# Designing a minibinder for a Streptomyces DNA-binding protein

Target, a DNA-binding protein from Streptomyces: MADDAYLLLLPDRHPLLGAAMAAVGPLDCAETPAVQGWLSAHGVQASSEQVRILPADAEVLIPEDAERLPVPLSEEEAVRVQQECAPASLTDMERQLLDFRDTTQGWEALVHRALKAGIPAPRIVQLTGLDPQEIGRLTRN

Starting binder: DKIKFKSESYLIQLLQNGLEAAKNGDEEYMEHYRKIVENLDDSYSYYIMLGYRIISLYEIRKAQ

The predicted pose of the binder on its target:
Amino acid sequence: MADDAYLLLLPDRHPLLGAAMAAVGPLDCAETPAVQGWLSAHGVQASSEQVRILPADAEVLIPEDAERLPVPLSEEEAVRVQQECAPASLTDMERQLLDFRDTTQGWEALVHRALKAGIPAPRIVQLTGLDPQEIGRLTRN
Amino acid sequence: DKIKFKSESYLIQLLQNGLEAAKNGDEEYMEHYRKIVENLDDSYSYYIMLGYRIISLYEIRKAQ
Repeated sequence: MADDAYLLLLPDRHPLLGAAMAAVGPLDCAETPAVQGWLSAHGVQASSEQVRILPADAEVLIPEDAERLPVPLSEEEAVRVQQECAPASLTDMERQLLDFRDTTQGWEALVHRALKAGIPAPRIVQLTGLDPQEIGRLTRN
Repeated sequence: DKIKFKSESYLIQLLQNGLEAAKNGDEEYMEHYRKIVENLDDSYSYYIMLGYRIISLYEIRKAQ
């Protein structure tokens, strides 16, 4: 069926899920009374960053408390939505995770204790994201 | 049944949302996130590993 998406309203703090409704180009559903009423009831416009669209097959990602409205999409519209839902790169995500690790107090001491207790370095790599050269640096210090 | 997505981009979105929740201390979303990671299809081994790294860092920070 061609009705395989959700419009979402996300809180200001987490506008990462799906694609901005305005970014996917024209959608036939946007002109329907159901969508117009939903936008009006929440005091937002289709151009708002918090108004997202997500293919229904990714429904599991939606937080339980997020406002959602099922909408139909044509096959062409569904392709545009899926393309726009992939704006981030894996490399970008990996860099952000390393930055998060580096700002987490105590992770180096935890790694040091694990090494001293005899946990194998490959296991520590798996748990921390350090590469083997980084583990070697921590054991030298 | 294990969770499988049509597009790898949804795995990346999952990780980004989990990381943001961890930064913000959003315990409710972290629990939702953990359930997804635990049920990802085994073919996503690298993404599962990254998923657990985010959980581990969150738990370390929470314990501080």

All structures and effects on binding described here are computed, not measured.

## The helical contacts and their edges

Trial 1. The starting binder is the first reference. What do histidine in place of its Ile54, which touches target Leu97, and methionine in place of Leu57, against target Phe100, Arg101 and Thr104, do?

Result: The pair is predicted to weaken binding greatly. No reliable pose emerges, so disrupted hydrophobic packing is only a guess.

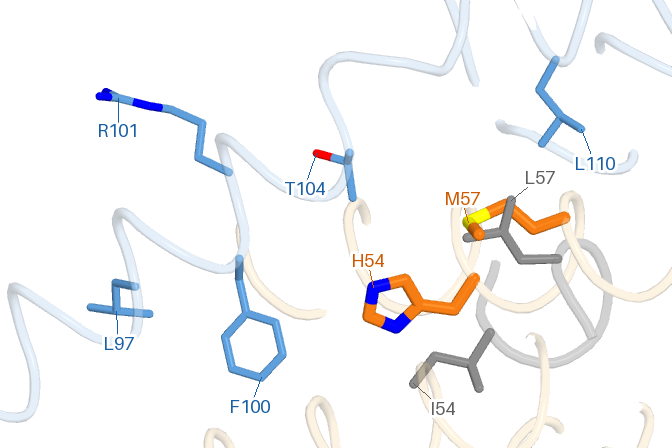
Histidine and methionine in place of Ile54 and Leu57 near target Leu97 and Phe100, with old side chains gray, new ones orange and target residues blue. Dashes in these pictures mark polar contacts in a single prediction; the text goes by what most predictions agree on, which may be fewer bonds.

Trial 2. Binder Ile3 touches target Val60, while binder His32 hydrogen-bonds to that residue's backbone and meets target Pro63. What about threonine in place of Ile3 and serine in place of His32?

Result: This is a poorer predicted binder. It cannot be placed confidently, leaving the cause unclear.

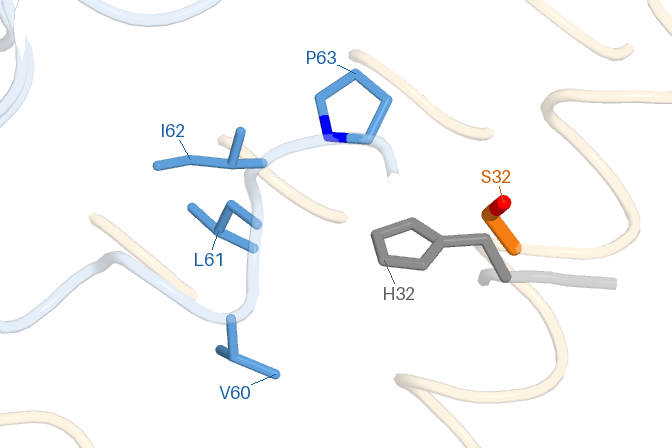
Serine in place of His32, near target Val60 and Pro63.

Trial 3. What follows from phenylalanine in place of Tyr10, against target Pro55 and Ala58, and threonine in place of Ile12, against target Leu90?

Result: Predicted binding is about unchanged, and the reference stays. Phe10 also reaches target Leu54, Leu61 and Gln82, perhaps offsetting Thr12's faint contact.

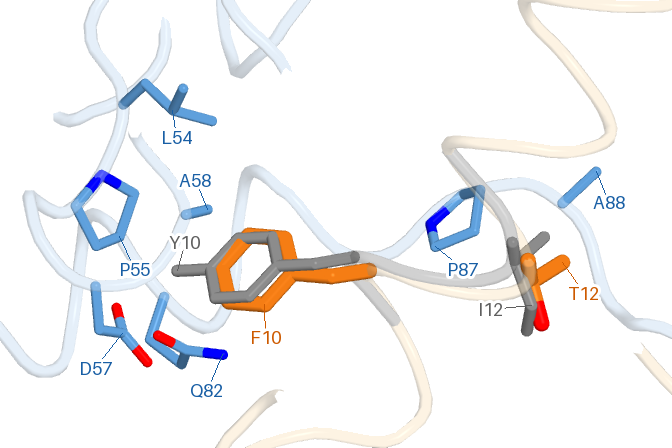
Phenylalanine and threonine in place of Tyr10 and Ile12, near target Pro55 and Ala88.

Trial 4. How does the binder fare with glutamate in place of Gln16, on target Met93, and phenylalanine in place of Arg53, on target Leu97, Thr128 and Gly129?

Result: The pair is computed to be favorable and enters the reference. Glu16 keeps its contact, while Phe53 trades target Gly129 for Arg101, Leu110 and Leu127. Removing a positive charge near target Arg101 may help.

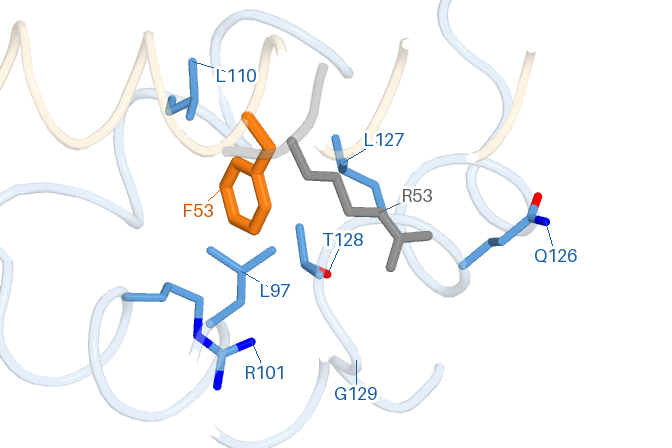
Phenylalanine in place of Arg53, near target Leu97, Arg101 and Leu127.

Trial 5. Binder Tyr10 now touches target Pro55, Ala58 and Leu61 and hydrogen-bonds to Gln82. Binder Arg61 lies on target Phe100 and bonds to Thr103 and Thr104. What about glutamate in place of Tyr10 and glutamine in place of Arg61?

Result: This better predicted binder becomes the reference. Glu10 only grazes the target and Gln61 loses the Thr103 bonds, but binder residues 12, 13 and 16 settle against target Pro87, possibly outweighing those losses.

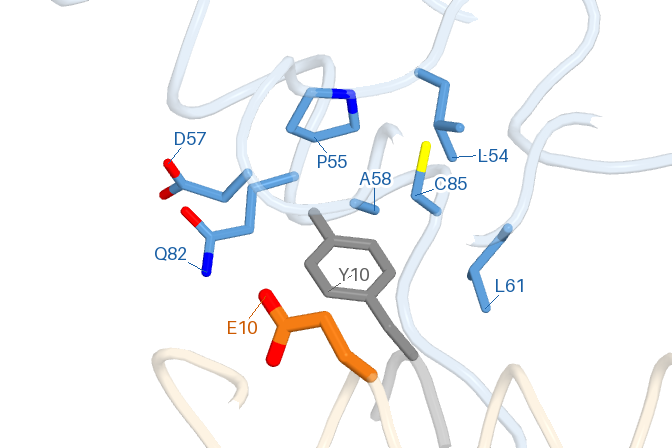
Glutamate in place of Tyr10, near target Ala58 and Gln82.

## The binder's terminal loops

Trial 6. What comes of isoleucine in place of Phe5, on target Val60, and arginine in place of Gln64, which hydrogen-bonds to target Gln105's backbone?

Result: The pair is computed to be strongly unfavorable. Both new residues merely brush their partners, and binder Lys6 loses its salt bridge to target Asp57, suggesting that both ends loosen.

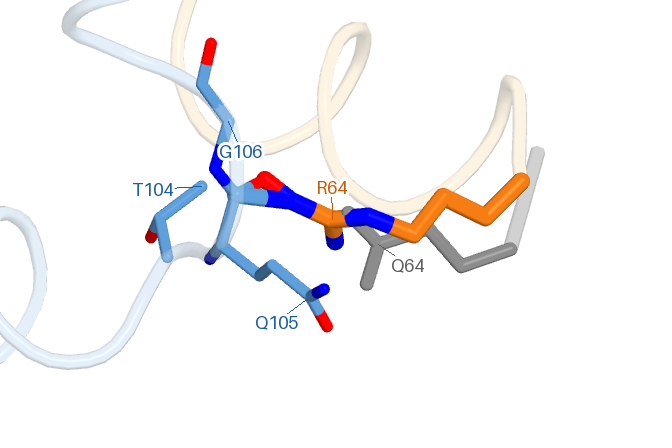
Arginine in place of Gln64, near target Gln105.

## Around target Leu97 and Phe100

Trial 7. What happens with asparagine in place of Leu15, against target Met93, and valine in place of Ile54, against target Leu97?

Result: Binding is predicted to weaken sharply. Both contacts persist, though a polar amide and a shorter side chain may cover this hydrophobic surface less well.

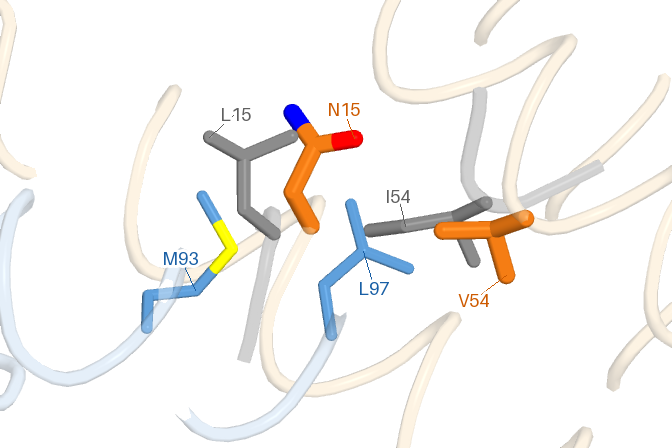
Asparagine and valine in place of Leu15 and Ile54, near target Met93 and Leu97.

Trial 8. What about arginine in place of both Met49, on target Leu127, and Gln61, which touches target Phe100 and bonds to Thr104?

Result: The pair is predicted to strengthen binding and is kept. Arg49 meets target Gln126, and Arg61 recovers its hydrogen bonds to target Thr103. Either could contribute.

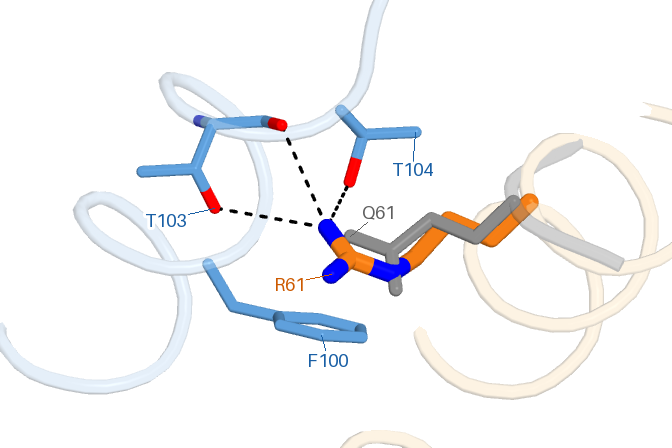
Arginine in place of Gln61, near target Phe100, Thr103 and Thr104.

Trial 9. What is the effect of leucine in place of Ile12, on target Pro87 and Leu90, and glutamate in place of Phe53, on target Leu97, Arg101 and Thr128?

Result: This is a better predicted binder and the new reference. Leu12 keeps the same partners. Binder Glu53, through its own backbone, and Ser56 bond to target Thr128's backbone, and binder Arg49 to target Gly129's. A closer fit along this stretch may explain the gain.

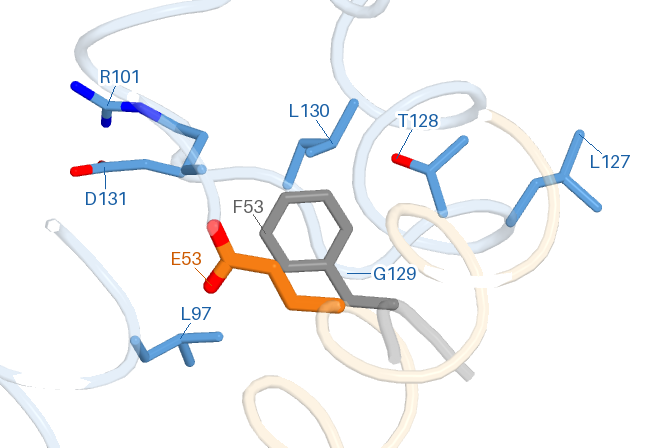
Glutamate in place of Phe53, near target Arg101, Thr128 and Gly129.

## Across the binder's three helices

Trial 10. Binder Asn17 touches target Pro15 and Leu17, and binder Tyr46 touches target Leu90 and hydrogen-bonds to Glu94. What do histidine in place of Asn17 and phenylalanine in place of Tyr46 do?

Result: They give a far poorer predicted binder. His17 retains its neighbors, but Phe46 loses target Glu94, so the missing hydroxyl is a plausible cause.

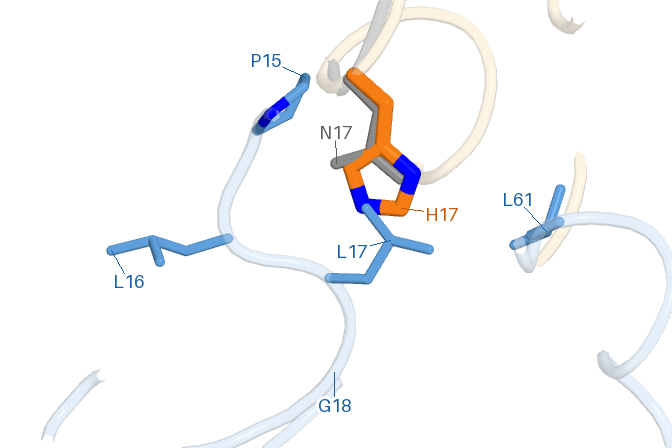
Histidine in place of Asn17, near target Pro15 and Leu17.

Trial 11. How about arginine in place of both Gln13, on target Pro87, and Leu50, on target Leu97?

Result: The pair is computed to be unfavorable, although Arg13 hydrogen-bonds to target Gln82 and Cys85, and Arg50 forms a salt bridge with target Glu94. Partly burying these charges may be costly, and binder Lys6 also loses target Asp57.

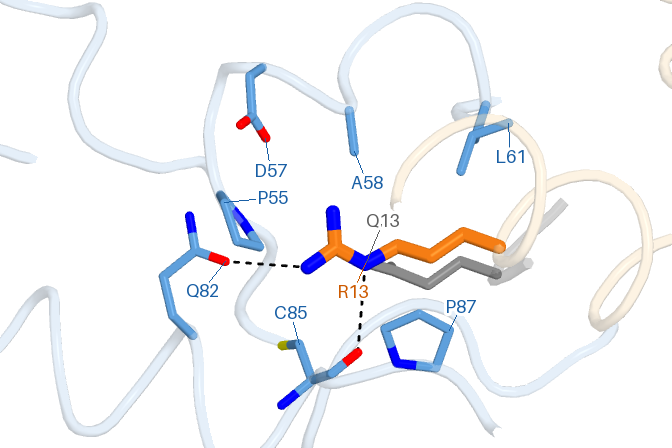
Arginine in place of Gln13, near target Gln82, Cys85 and Pro87.

Trial 12. What follows from leucine in place of Ile36, on target Val60 and Leu61, and tyrosine in place of Arg61, hydrogen-bonded to target Phe100, Thr103 and Thr104?

Result: Binding is predicted to weaken greatly. Leu36 keeps only target Leu61, and Tyr61 simply rests on target Thr104. Lost packing and lost hydrogen bonds may both matter.

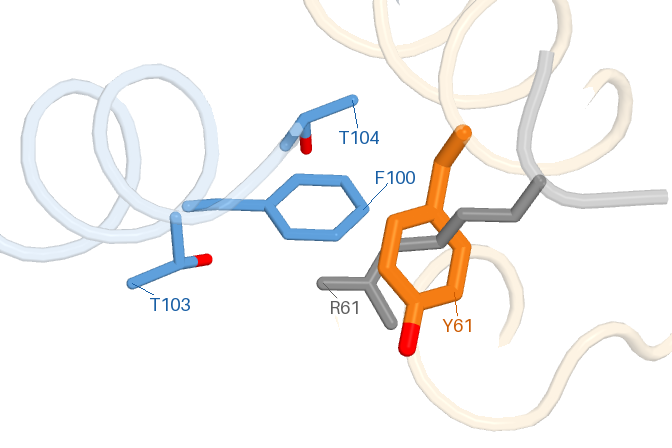
Tyrosine in place of Arg61, near target Phe100, Thr103 and Thr104.

Trial 13. What happens with phenylalanine in place of Leu14, on target Leu61, and lysine in place of Tyr46, on target Leu90 and Glu94?

Result: This is a much poorer predicted binder. Lys46 hardly reaches target Leu90 and makes no salt bridge with Glu94. Phe14 keeps its contact, but its bulk may displace binder Tyr29 and His32, which lose bonds to the target backbone.

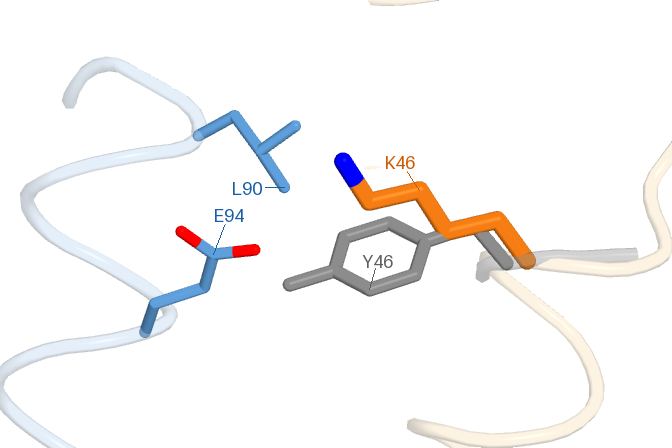
Lysine in place of Tyr46, near target Leu90 and Glu94.

## The target loops around His14 and Pro87

Trial 14. Binder Asp26 hydrogen-bonds to target His14, and binder Tyr29 touches target Pro15, Leu17 and Pro63 while bonding to Leu61's backbone. What about glutamate in place of Asp26 and arginine in place of Tyr29?

Result: The pair is computed to be highly unfavorable. Glu26 only skims target His14, as Arg29 does target Pro63, suggesting that this site needs the original shapes.

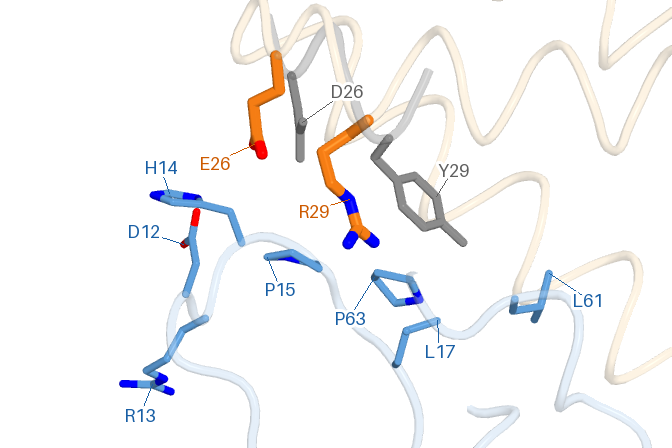
Glutamate and arginine in place of Asp26 and Tyr29, near target His14 and Pro63.

Trial 15. What comes of isoleucine in place of Leu12, on target Pro87 and Leu90, and serine in place of Glu28, salt-bridged to target Arg13 but near the like-charged Asp65?

Result: Predicted binding holds about steady, and neither substitution is kept. Ile12 has the same partners, while Ser28 makes little contact. Losing attraction and repulsion together may balance out.

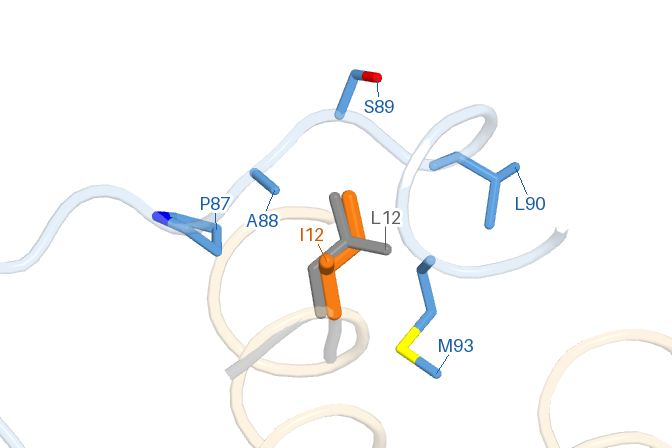
Isoleucine in place of Leu12, near target Pro87 and Leu90.

Trial 16. What do methionine in place of Ala22, against target Phe100, and phenylalanine in place of Glu28, paired with target Arg13, do?

Result: They are predicted to weaken binding severely. Met22 still meets target Phe100, and Phe28 lies on target His14 and Asp65. Binder Arg49 and Glu53 lose contacts, so added bulk may shift the binder.

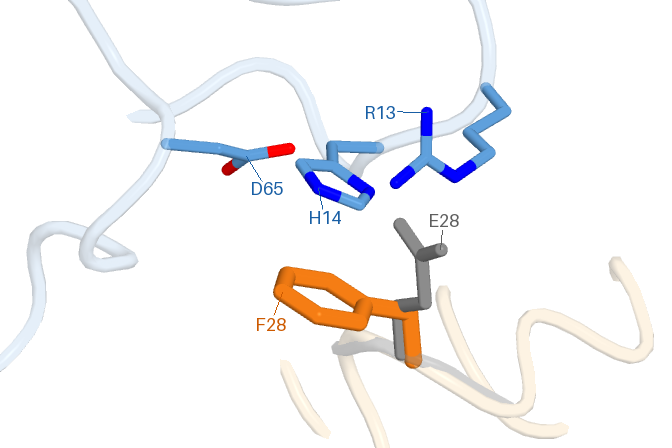
Phenylalanine in place of Glu28, near target Arg13, His14 and Asp65.

Trial 17. How about tryptophan in place of Ser9, which grazes target Gln82, Ala86 and Pro87, and glutamine in place of Glu28, the partner of target Arg13?

Result: The pair is computed to be roughly neutral and is not kept. Trp9 packs against the residues serine grazed, plus target Pro55 and Cys85, while Gln28 loses the salt bridge. The extra packing may add little or be offset.

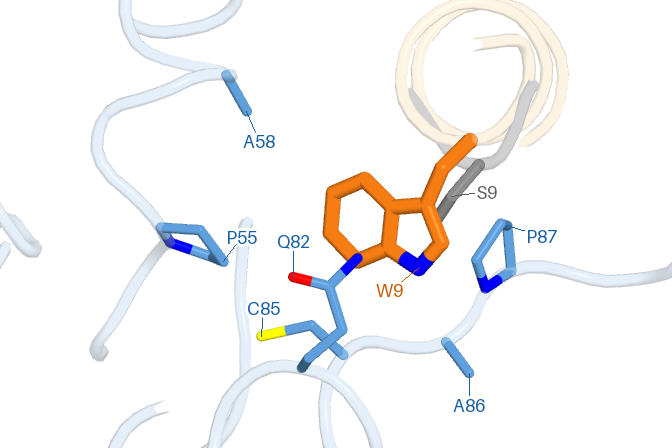
Tryptophan in place of Ser9, near target Pro55, Gln82 and Pro87.

## The whole interface

The best design, from trial 9, is a far better predicted binder than the start and has a confidently modelled interface. It carries Glu10, Leu12, Glu16, Arg49 and Glu53, with Arg61 restored.

Final binder: DKIKFKSESELLQLLENGLEAAKNGDEEYMEHYRKIVENLDDSYSYYIRLGYEIISLYEIRKAQ

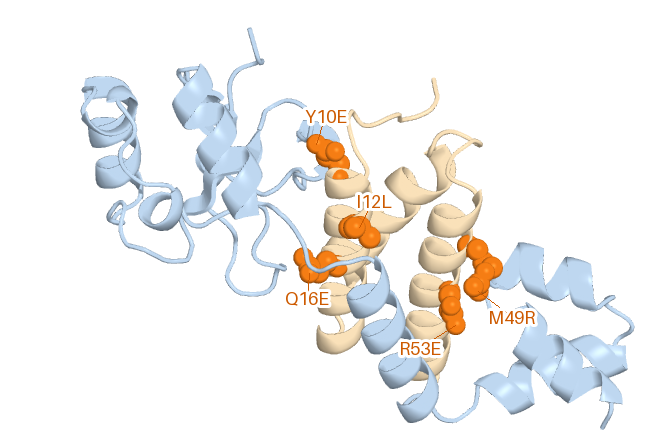
The final complex, with the target pale blue, the binder pale orange and side chains that differ from the start as orange spheres.

Substitutions came in pairs, so individual roles are inferred. The predictions favor a hydrophobic center: binder Leu15 on target Met93, Leu50 and Ile54 on target Leu97, and Leu57 and a small Ala22 on target Phe100. They also favor keeping binder Ile3, Phe5, Leu14 and Ile36 over the target's Val60 and Leu61 patch.

Around these, they favor hydrogen-bonding side chains: Asp26 to target His14, Tyr29 and His32 to the backbone around target Leu61, Tyr46 to target Glu94, and Arg61 to target Thr103 and Thr104, though glutamine is tolerated at position 61. Binder Arg49 and Glu53 suit the stretch around target Thr128, while binder positions 9, 10, 12 and 28 accept some variety.

The predictions disfavor polar or charged residues in the hydrophobic center, extra bulk at binder positions 14 and 22, and replacing the tyrosines at 29 and 46. Added contacts alone do not ensure stronger predicted binding.